Scientist: The target is shikimate kinase from Paenibacillus oryzisoli: MNIVLIGMSGAGKSTLGVLLAKALGMDFVDTDIVIQKREGKLLQEIIDHDGIERFLAIEESTVSELQLKDCVISTGGSVIYSDKAMNILQQHGQIIYLHVPYEEIQRRLINVTTRGIVIKKGNTLKDVYEERVPLYTKFSDITIDCSNKDIEQCISEMIKKVQGRH

The starting design is a nanobody, numbered sequentially rather than by an antibody scheme: QVQLQESGGGLVQAGGSLRLSCAASGRSVRFLKLGWYRQAPGKERELVATIFFSGITNYADSVRGRFTIARDNAKNTVYLQMNSLNPEDTAVYYCNAEDINILLFTGIDYWGQGTQVTVSS

Predicted complex (target, then binder):
């Protein structure tokens, strides 16, 4: 069975995902990297040149065509917009929502974008966060909040909850 | 580039109903955040209702239970059904679409020209 990480950009899906895979002796896959390899383009290039509709279709097809077993899968923040992709991920694994409070997501993403890109218009990040939380909650089997824990505590909690659900 | 055209405004008696329409062109409404805003004379523009492309809706407290936002992807149109209207609902109603970059969390707003709704007592 796979372990699938969902959550906002900045939640730590790839970082915690790699460490979780190492702790459990599992493989690790980042679906954003799979998309980029499949398309020969960076994610931003896909959105800039082909648009969000095309990007979401590519994400859906890429995730739906994964054939992975005993793998920790880190997903993009937008994967929850596809019922098809999420149903396939749920069928073959447990879904962990890495919940991080909005203010912490904002802080993490501002630090990254300020050094490379500084663009804010109204409350767009907050609006997306508030729209996605119900979706992440809907699809998740397990919710973990690591905002007040170190990495080792987070990994230990994830392992306990995944194994305790059997 | 998104263009928005509102229709369906007019004069209605208190307790009545109206349905506003907003036809979009240039982009599918399926992948936009859509909303209705209103501005009464001498007041700032305020949010009335929004619908995300996931279908999740939000309403201002003053209209919750009376107004319904809905999207028709086939007609590329968003609607505002307004029931139980009262004089305080009198305003110019504006359609809004936000084209959101889901990686950078930035957005570009597009606005219609507005449609007048007048509720007489």
């Amino acid at each position: 069975m796979n372990i699938v990480l969902i959550g906002m950009s900045g939640a730590g899906k790839s970082t915690l995902g790699v460490l979780l895979a190492k702790a459990l002796g599992m493989d690790f896959v980042d679906t954003d990297i799979v998309i980029q390899k499949r398309e020969g383009k960076l994610l931003q290039e896909i959105i800039d040149h082909d648009g969000i509709e095309r990007f979401l279709a590519i994400e859906e097809s890429t995730v739906s065509e994964l054939q992975l077993k005993d793998c920790v899968i880190s997903t993009g923040g937008s994967v929850i917009y596809s019922d098809k992709a999420m149903n396939i991920l749920q069928q073959h694994g447990q879904i962990i929502y890495l919940h991080v409070p909005y203010e912490e997501i904002q802080r993490r993403l501002i630090n990254v974008t300020t050094r490379g890109i500084v663009i804010k218009k109204g409350n767009t990040l907050k609006d997306v966060y508030e729209e996605r939380v119900p979706l992440y909650t809907k699809f998740s089997d397990i919710t973990i909040d690591c905002s007040n824990k170190d990495i080792e505590q987070c990994i230990s909690e994830m392992i306990k909850k995944v194994q305790g659900r059997h | 580039q998104v263009q928005l055209q509102e229709s369906g405004g007019g004069l209605v008696q208190a307790g009545g109903s109206l349905r506003l329409s907003c036809a979009a062109s240039g982009r599918s409404v399926r992948f936009l955040k859509l909303g209705w805003y209103r501005q009464a004379p001498g007041k700032e523009r305020e949010l009335v209702a929004t619908i995300f492309f996931s279908g999740i809706t939000n309403y201002a407290d003053s209209v919750r239970g009376r107004f319904t936002i809905a999207r028709d992807n086939a007609k590329n149109t968003v609607y505002l059904q307004m029931n139980s209207l009262n004089p305080e609902d009198t305003a110019v109603y504006y359609c809004n679409a936000e084209d959101i970059n889901i990686l950078l969390f930035t957005g570009i707003d597009y606005w219609g020209q507005g449609t007048q709704v007048t509720v007489s007592s």

How does it sit?

Colleague: All three CDR loops engage a mostly helical surface. The binder's CDR3 lays hydrophobic side chains against target residues including Ile47, Phe55 and Val128, while CDR1 and CDR2 reach the target's Leu56, Tyr81 and acidic Asp127 and Glu131. Every structure and binding effect here is computed, not measured.

Scientist: What does Ile100→Arg in CDR3 do?

Colleague: It is predicted to bind far worse. Isoleucine rests against the target's Thr124 and Val128, whereas the arginine variant has no reliable pose, so contacts cannot explain the loss. The starting design stays.

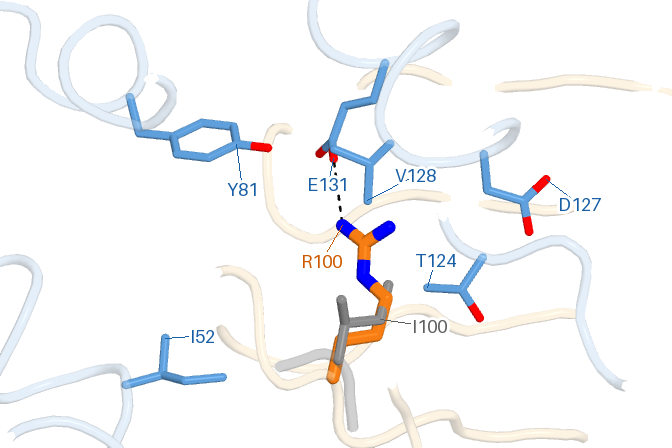
Ile100→Arg near target Thr124, Asp127, Val128 and Glu131, with the old side chain gray, the new one orange and target residues blue. In every panel, a dashed line is a polar contact in that particular model; some don't hold up in repeat predictions, and the text doesn't count them.

Scientist: And Lys33→Arg in CDR1 together with Glu98→Leu in CDR3?

Colleague: The pair is expected to help, and becomes the working design. Arginine keeps lysine's salt bridge to the target's Asp127. Leucine gives up glutamate's hydrogen bond to Thr124 but removes a negative charge beside Asp127. Less repulsion is a plausible benefit, though this variant cannot separate the two swaps.

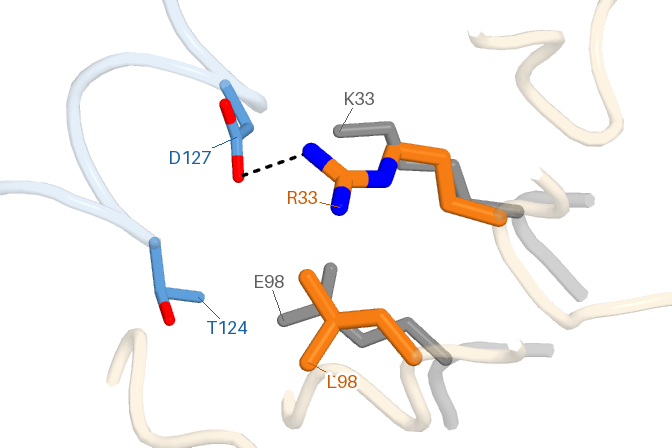
Lys33→Arg and Glu98→Leu with target Thr124 and Asp127.

Scientist: How about Thr106→Ile in CDR3?

Colleague: Predicted binding is reduced, so threonine stays. It only grazes the target's Val118 and Thr124, and isoleucine grazes just Thr124. The binder's Leu103 gains contact with Gln44, and these small shifts leave the decline unexplained.

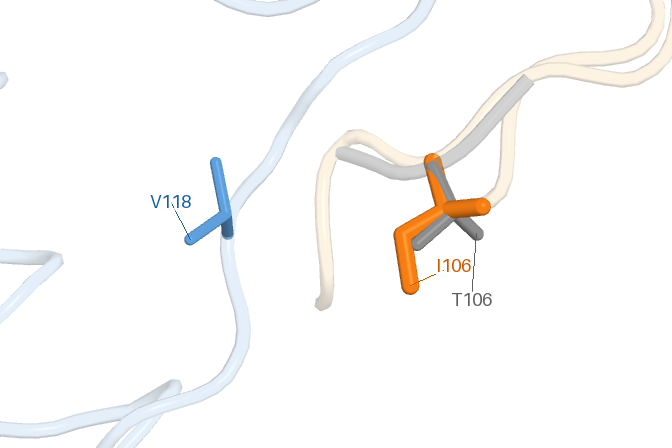
Thr106→Ile with target Val118.

Scientist: What happens with Phe105→Tyr, also in CDR3?

Colleague: That is expected to hurt badly, and we keep phenylalanine. Both rings nestle among the target's Met8, Ser9, Leu109, Leu125 and Val128, and tyrosine adds a hydrogen bond to Ser9's backbone. Perhaps burying a hydroxyl in this largely nonpolar pocket costs more than the bond repays.

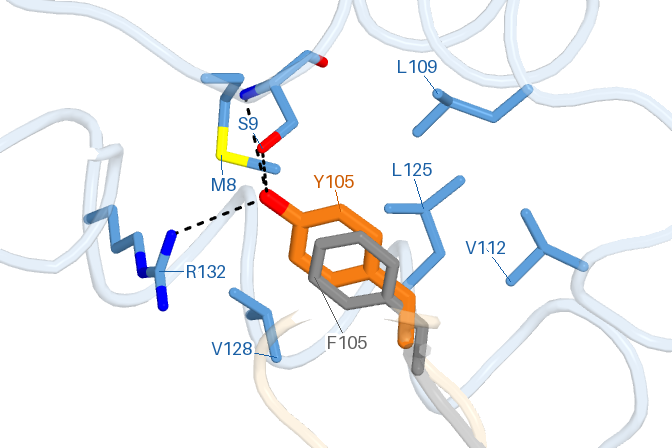
Phe105→Tyr among target Met8, Ser9, Leu109, Leu125 and Val128.

Scientist: And Ile56→Asp in CDR2?

Colleague: Predicted binding drops sharply, so the swap is discarded. Isoleucine leans on the target's Glu131. The variant has no dependable pose, but aspartate would plausibly replace that packing with repulsion between two acids.

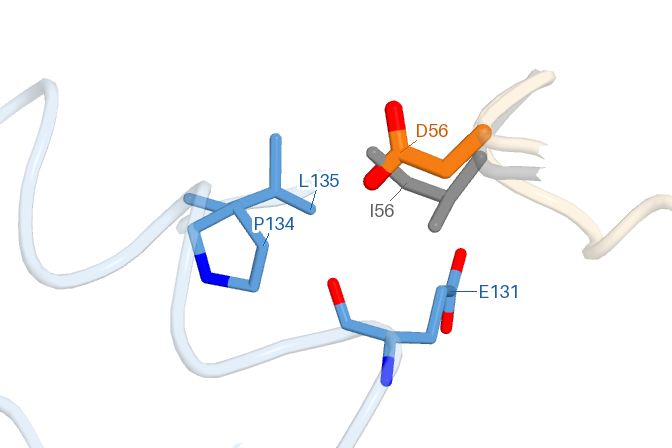
Ile56→Asp laid onto the earlier design's pose, with target Glu131, Pro134 and Leu135.

Scientist: What about Phe105→Leu?

Colleague: It is predicted to bind much worse and is not kept. The ring's seat between the target's Met8, Leu109 and Val128 gives way to an uncertain pose. Taken with tyrosine, this suggests the pocket needs a side chain that is both large and nonpolar.

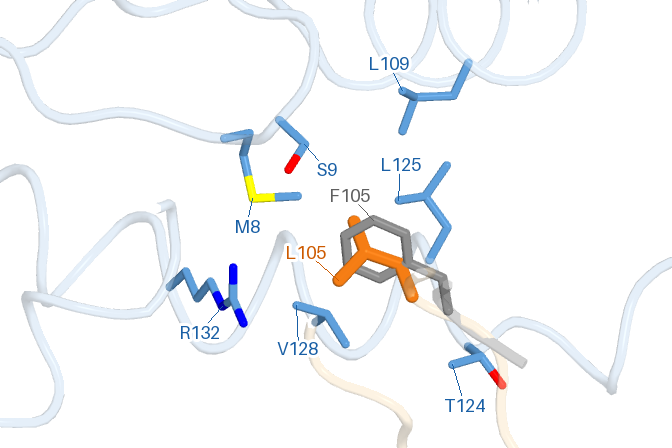
Phe105→Leu with target Met8, Leu109, Leu125 and Val128.

Scientist: How does Val29→Ile in CDR1 fare?

Colleague: Predicted binding is improved, and Ile29 joins the working design. Neither side chain consistently touches the target. Elsewhere, the binder's Leu103 regains Gln44 while its Ser54 loses packing against Glu131. The extra carbon may adjust the loop's shape, but the contacts give no clear reason.

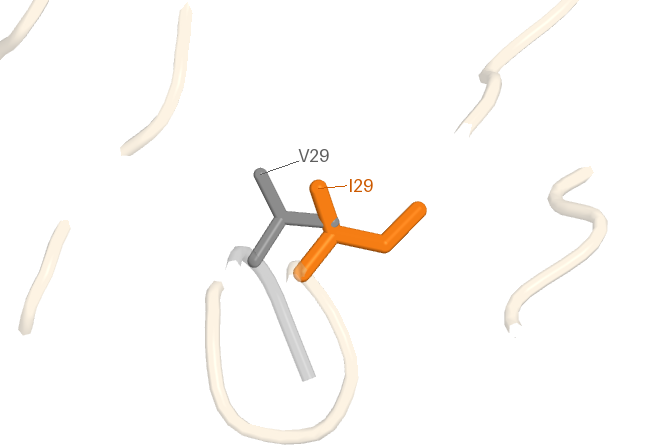
Val29→Ile, with no target residue close enough to be drawn.

Scientist: And Asn101→Phe in CDR3?

Colleague: It is expected to hurt greatly, so asparagine remains. That small polar side chain only brushes the target's Gln44, Ile47 and Asp48. A bulky ring may not fit there, though without a trustworthy pose that is conjecture.

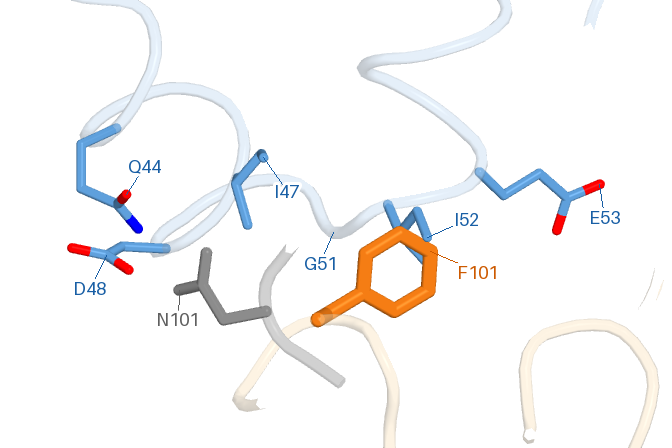
Asn101→Phe laid onto the earlier design's pose, near target Gln44, Ile47 and Asp48.

Scientist: What does Ile102→Phe do next door?

Colleague: The variant is predicted to bind worse, and we retain isoleucine, which contacts the target's Ile52 and Phe55. The ring keeps Ile52 and trades Phe55 for Leu56, Ser78 and Tyr81. Although the binder's Ser54 gains contacts with Glu131, its Phe31 and Phe53 both lose Ile52, and Phe53 loses Leu56 too. The ring seems to win space at its neighbors' expense.

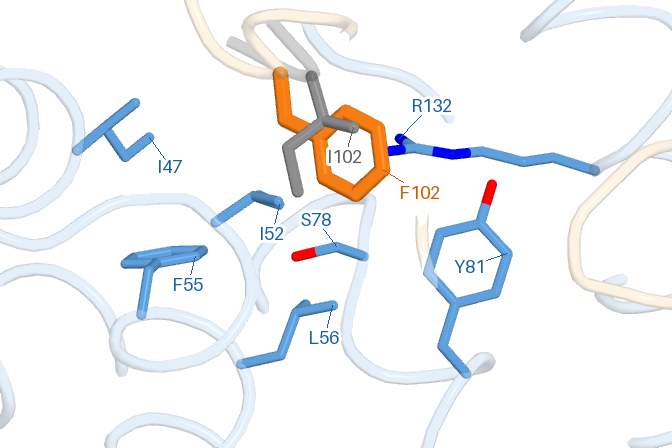
Ile102→Phe with target Ile52, Phe55, Leu56, Ser78 and Tyr81.

Scientist: And Leu103→Ile in the same loop?

Colleague: Predicted binding is reduced, so leucine stays. It spans the target's Leu43, Gln44 and Ile47, while isoleucine holds only Ile47. The two are equal in size, but branching nearer the backbone probably suits this surface less well.

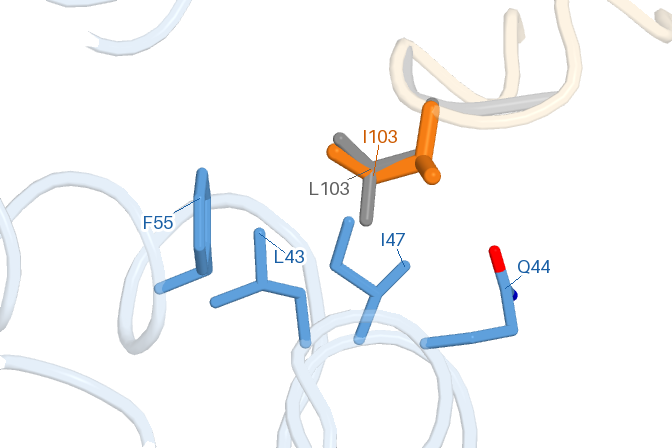
Leu103→Ile with target Leu43, Gln44, Ile47 and Phe55.

Scientist: How about Ser54→Asn in CDR2?

Colleague: It is predicted to bind far worse and is dropped. Serine tucks against the target's Tyr81 and hydrogen-bonds to Glu131. The variant finds no convincing pose, possibly because the longer amide cannot make that bond in the same space.

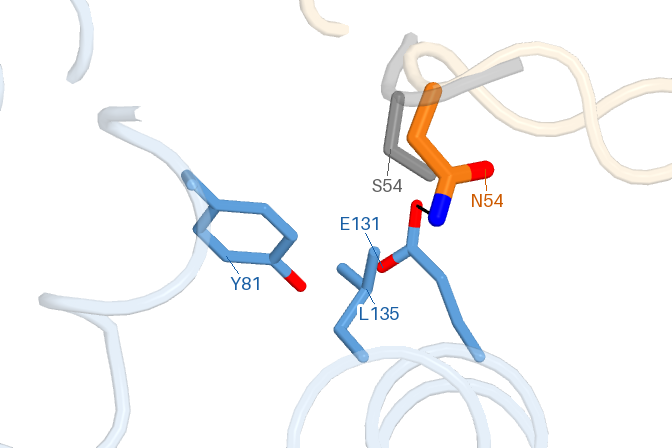
Ser54→Asn with target Tyr81, Glu131 and Leu135.

Scientist: And Phe53→Leu beside it?

Colleague: That is expected to hurt considerably, so phenylalanine remains. Its ring covers the target's Ile52, Leu56 and Tyr81, but leucine reaches only Tyr81. The binder's Ser54 adds a backbone hydrogen bond to Glu131, apparently too little to offset the lost hydrophobic cover.

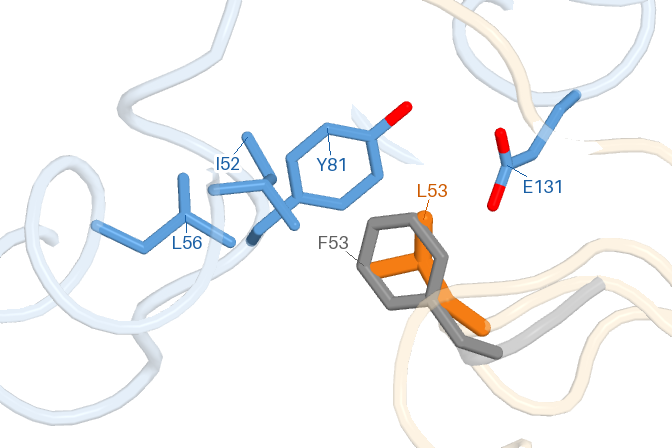
Phe53→Leu with target Ile52, Leu56 and Tyr81.

Scientist: What does Ile100→Arg do in the current working design?

Colleague: Here it is predicted to bind better, and it is carried forward. Arginine preserves isoleucine's packing against the target's Thr124 and Val128 and adds salt bridges to Asp127 and Glu131, although the binder's Ile102 loses Phe55.

The same swap was strongly disfavored before Ile29, Arg33 and Leu98 were present. Removing Glu98 may free arginine to pair with the target's acids, but no variant isolates that. A swap's value can depend on the residues around it.

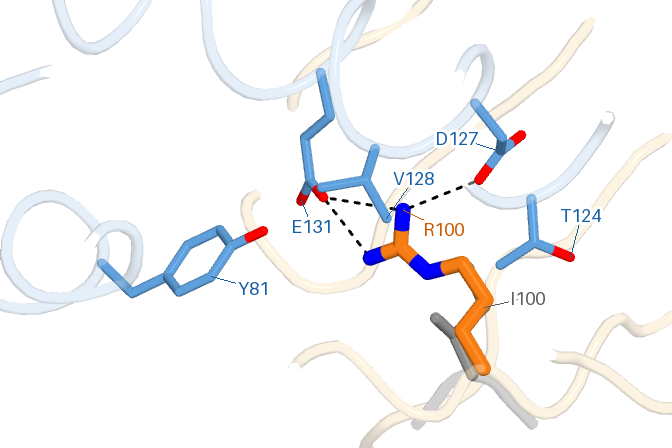
Ile100→Arg with target Thr124, Asp127, Val128 and Glu131.

Scientist: What about reverting with Arg33→Lys?

Colleague: Predicted binding is reduced, and arginine stays. Both residues lie against the target's Asp127 and form a salt bridge, though with lysine the binder's Ile56 slips off Glu131. Arginine's broader charged group may hold this region better, at least in this background.

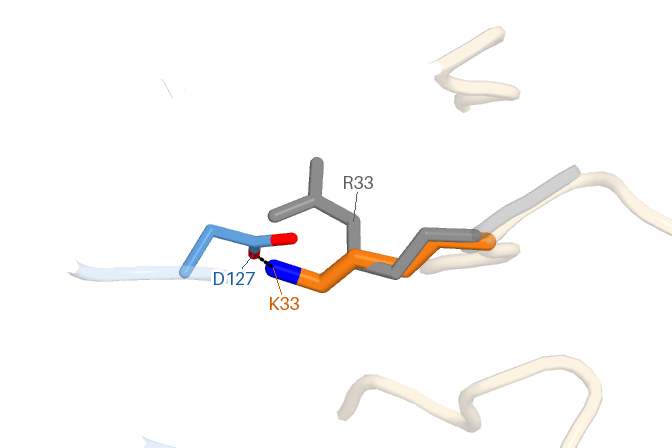
Arg33→Lys with target Asp127.

Scientist: And Leu104→Arg in CDR3?

Colleague: It is expected to help, and enters the working design. Arginine keeps leucine's contact with the target's Gln44 and adds a salt bridge to Asp48, while the binder's Leu103 gains Phe55. Its long stem can presumably do the packing while its tip reaches the acid.

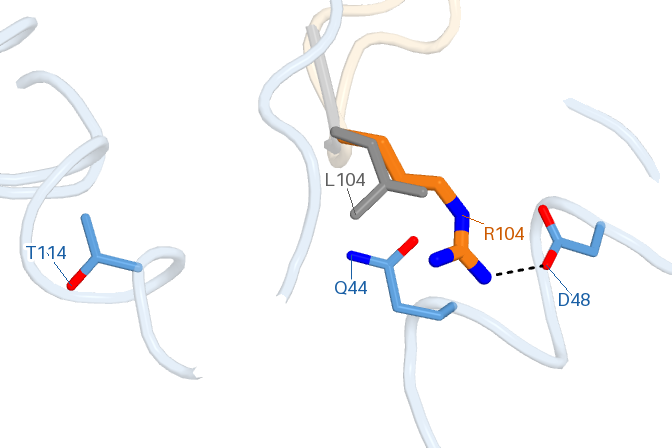
Leu104→Arg with target Gln44, Asp48 and Thr114.

Scientist: Which design comes out best overall?

Colleague: The one carrying Val29→Ile, Lys33→Arg, Glu98→Leu, Ile100→Arg and Leu104→Arg. It is predicted to bind far better than the start, with a confidently modelled interface.

Its sequence is: QVQLQESGGGLVQAGGSLRLSCAASGRSIRFLRLGWYRQAPGKERELVATIFFSGITNYADSVRGRFTIARDNAKNTVYLQMNSLNPEDTAVYYCNALDRNILRFTGIDYWGQGTQVTVSS

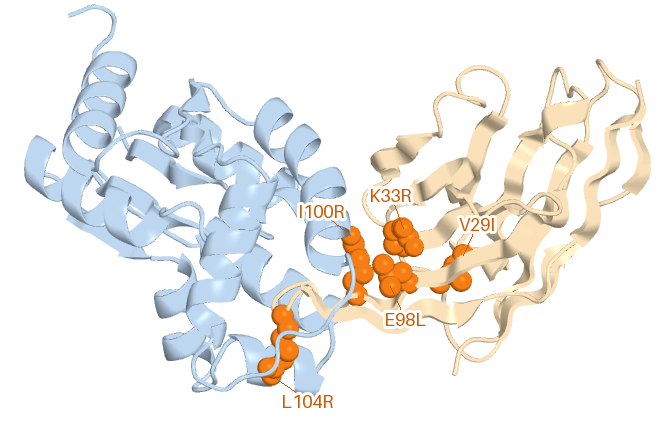
The final complex, with the target pale blue, the binder pale orange and side chains that differ from the start as orange spheres.

Scientist: So what does this target want from a binder?

Colleague: The predictions favor closely fitted hydrophobic contacts bordered by positive charges. The binder's Phe105 fills the pocket around the target's Met8, Leu109 and Leu125, and its Phe53 covers Ile52, Leu56 and Tyr81. Isoleucine suits binder positions 56 and 102, and leucine suits 103. Small, polar Ser54 supplies a hydrogen bond to the target's Glu131.

Arginines at binder positions 33, 100 and 104 pair with the target's Asp127, Glu131 and Asp48, with Arg100 favored only in the background containing Ile29, Arg33 and Leu98.

The predictions argue against placing acids beside the target's Asp127 or Glu131. On the binder, they also disfavor shrinking Phe53 or Phe105, adding a hydroxyl at 105, changing the branching at 103, and enlarging positions 54, 101, 102 or 106 in the ways tried. An extra contact is a poor guide unless the surrounding fit survives.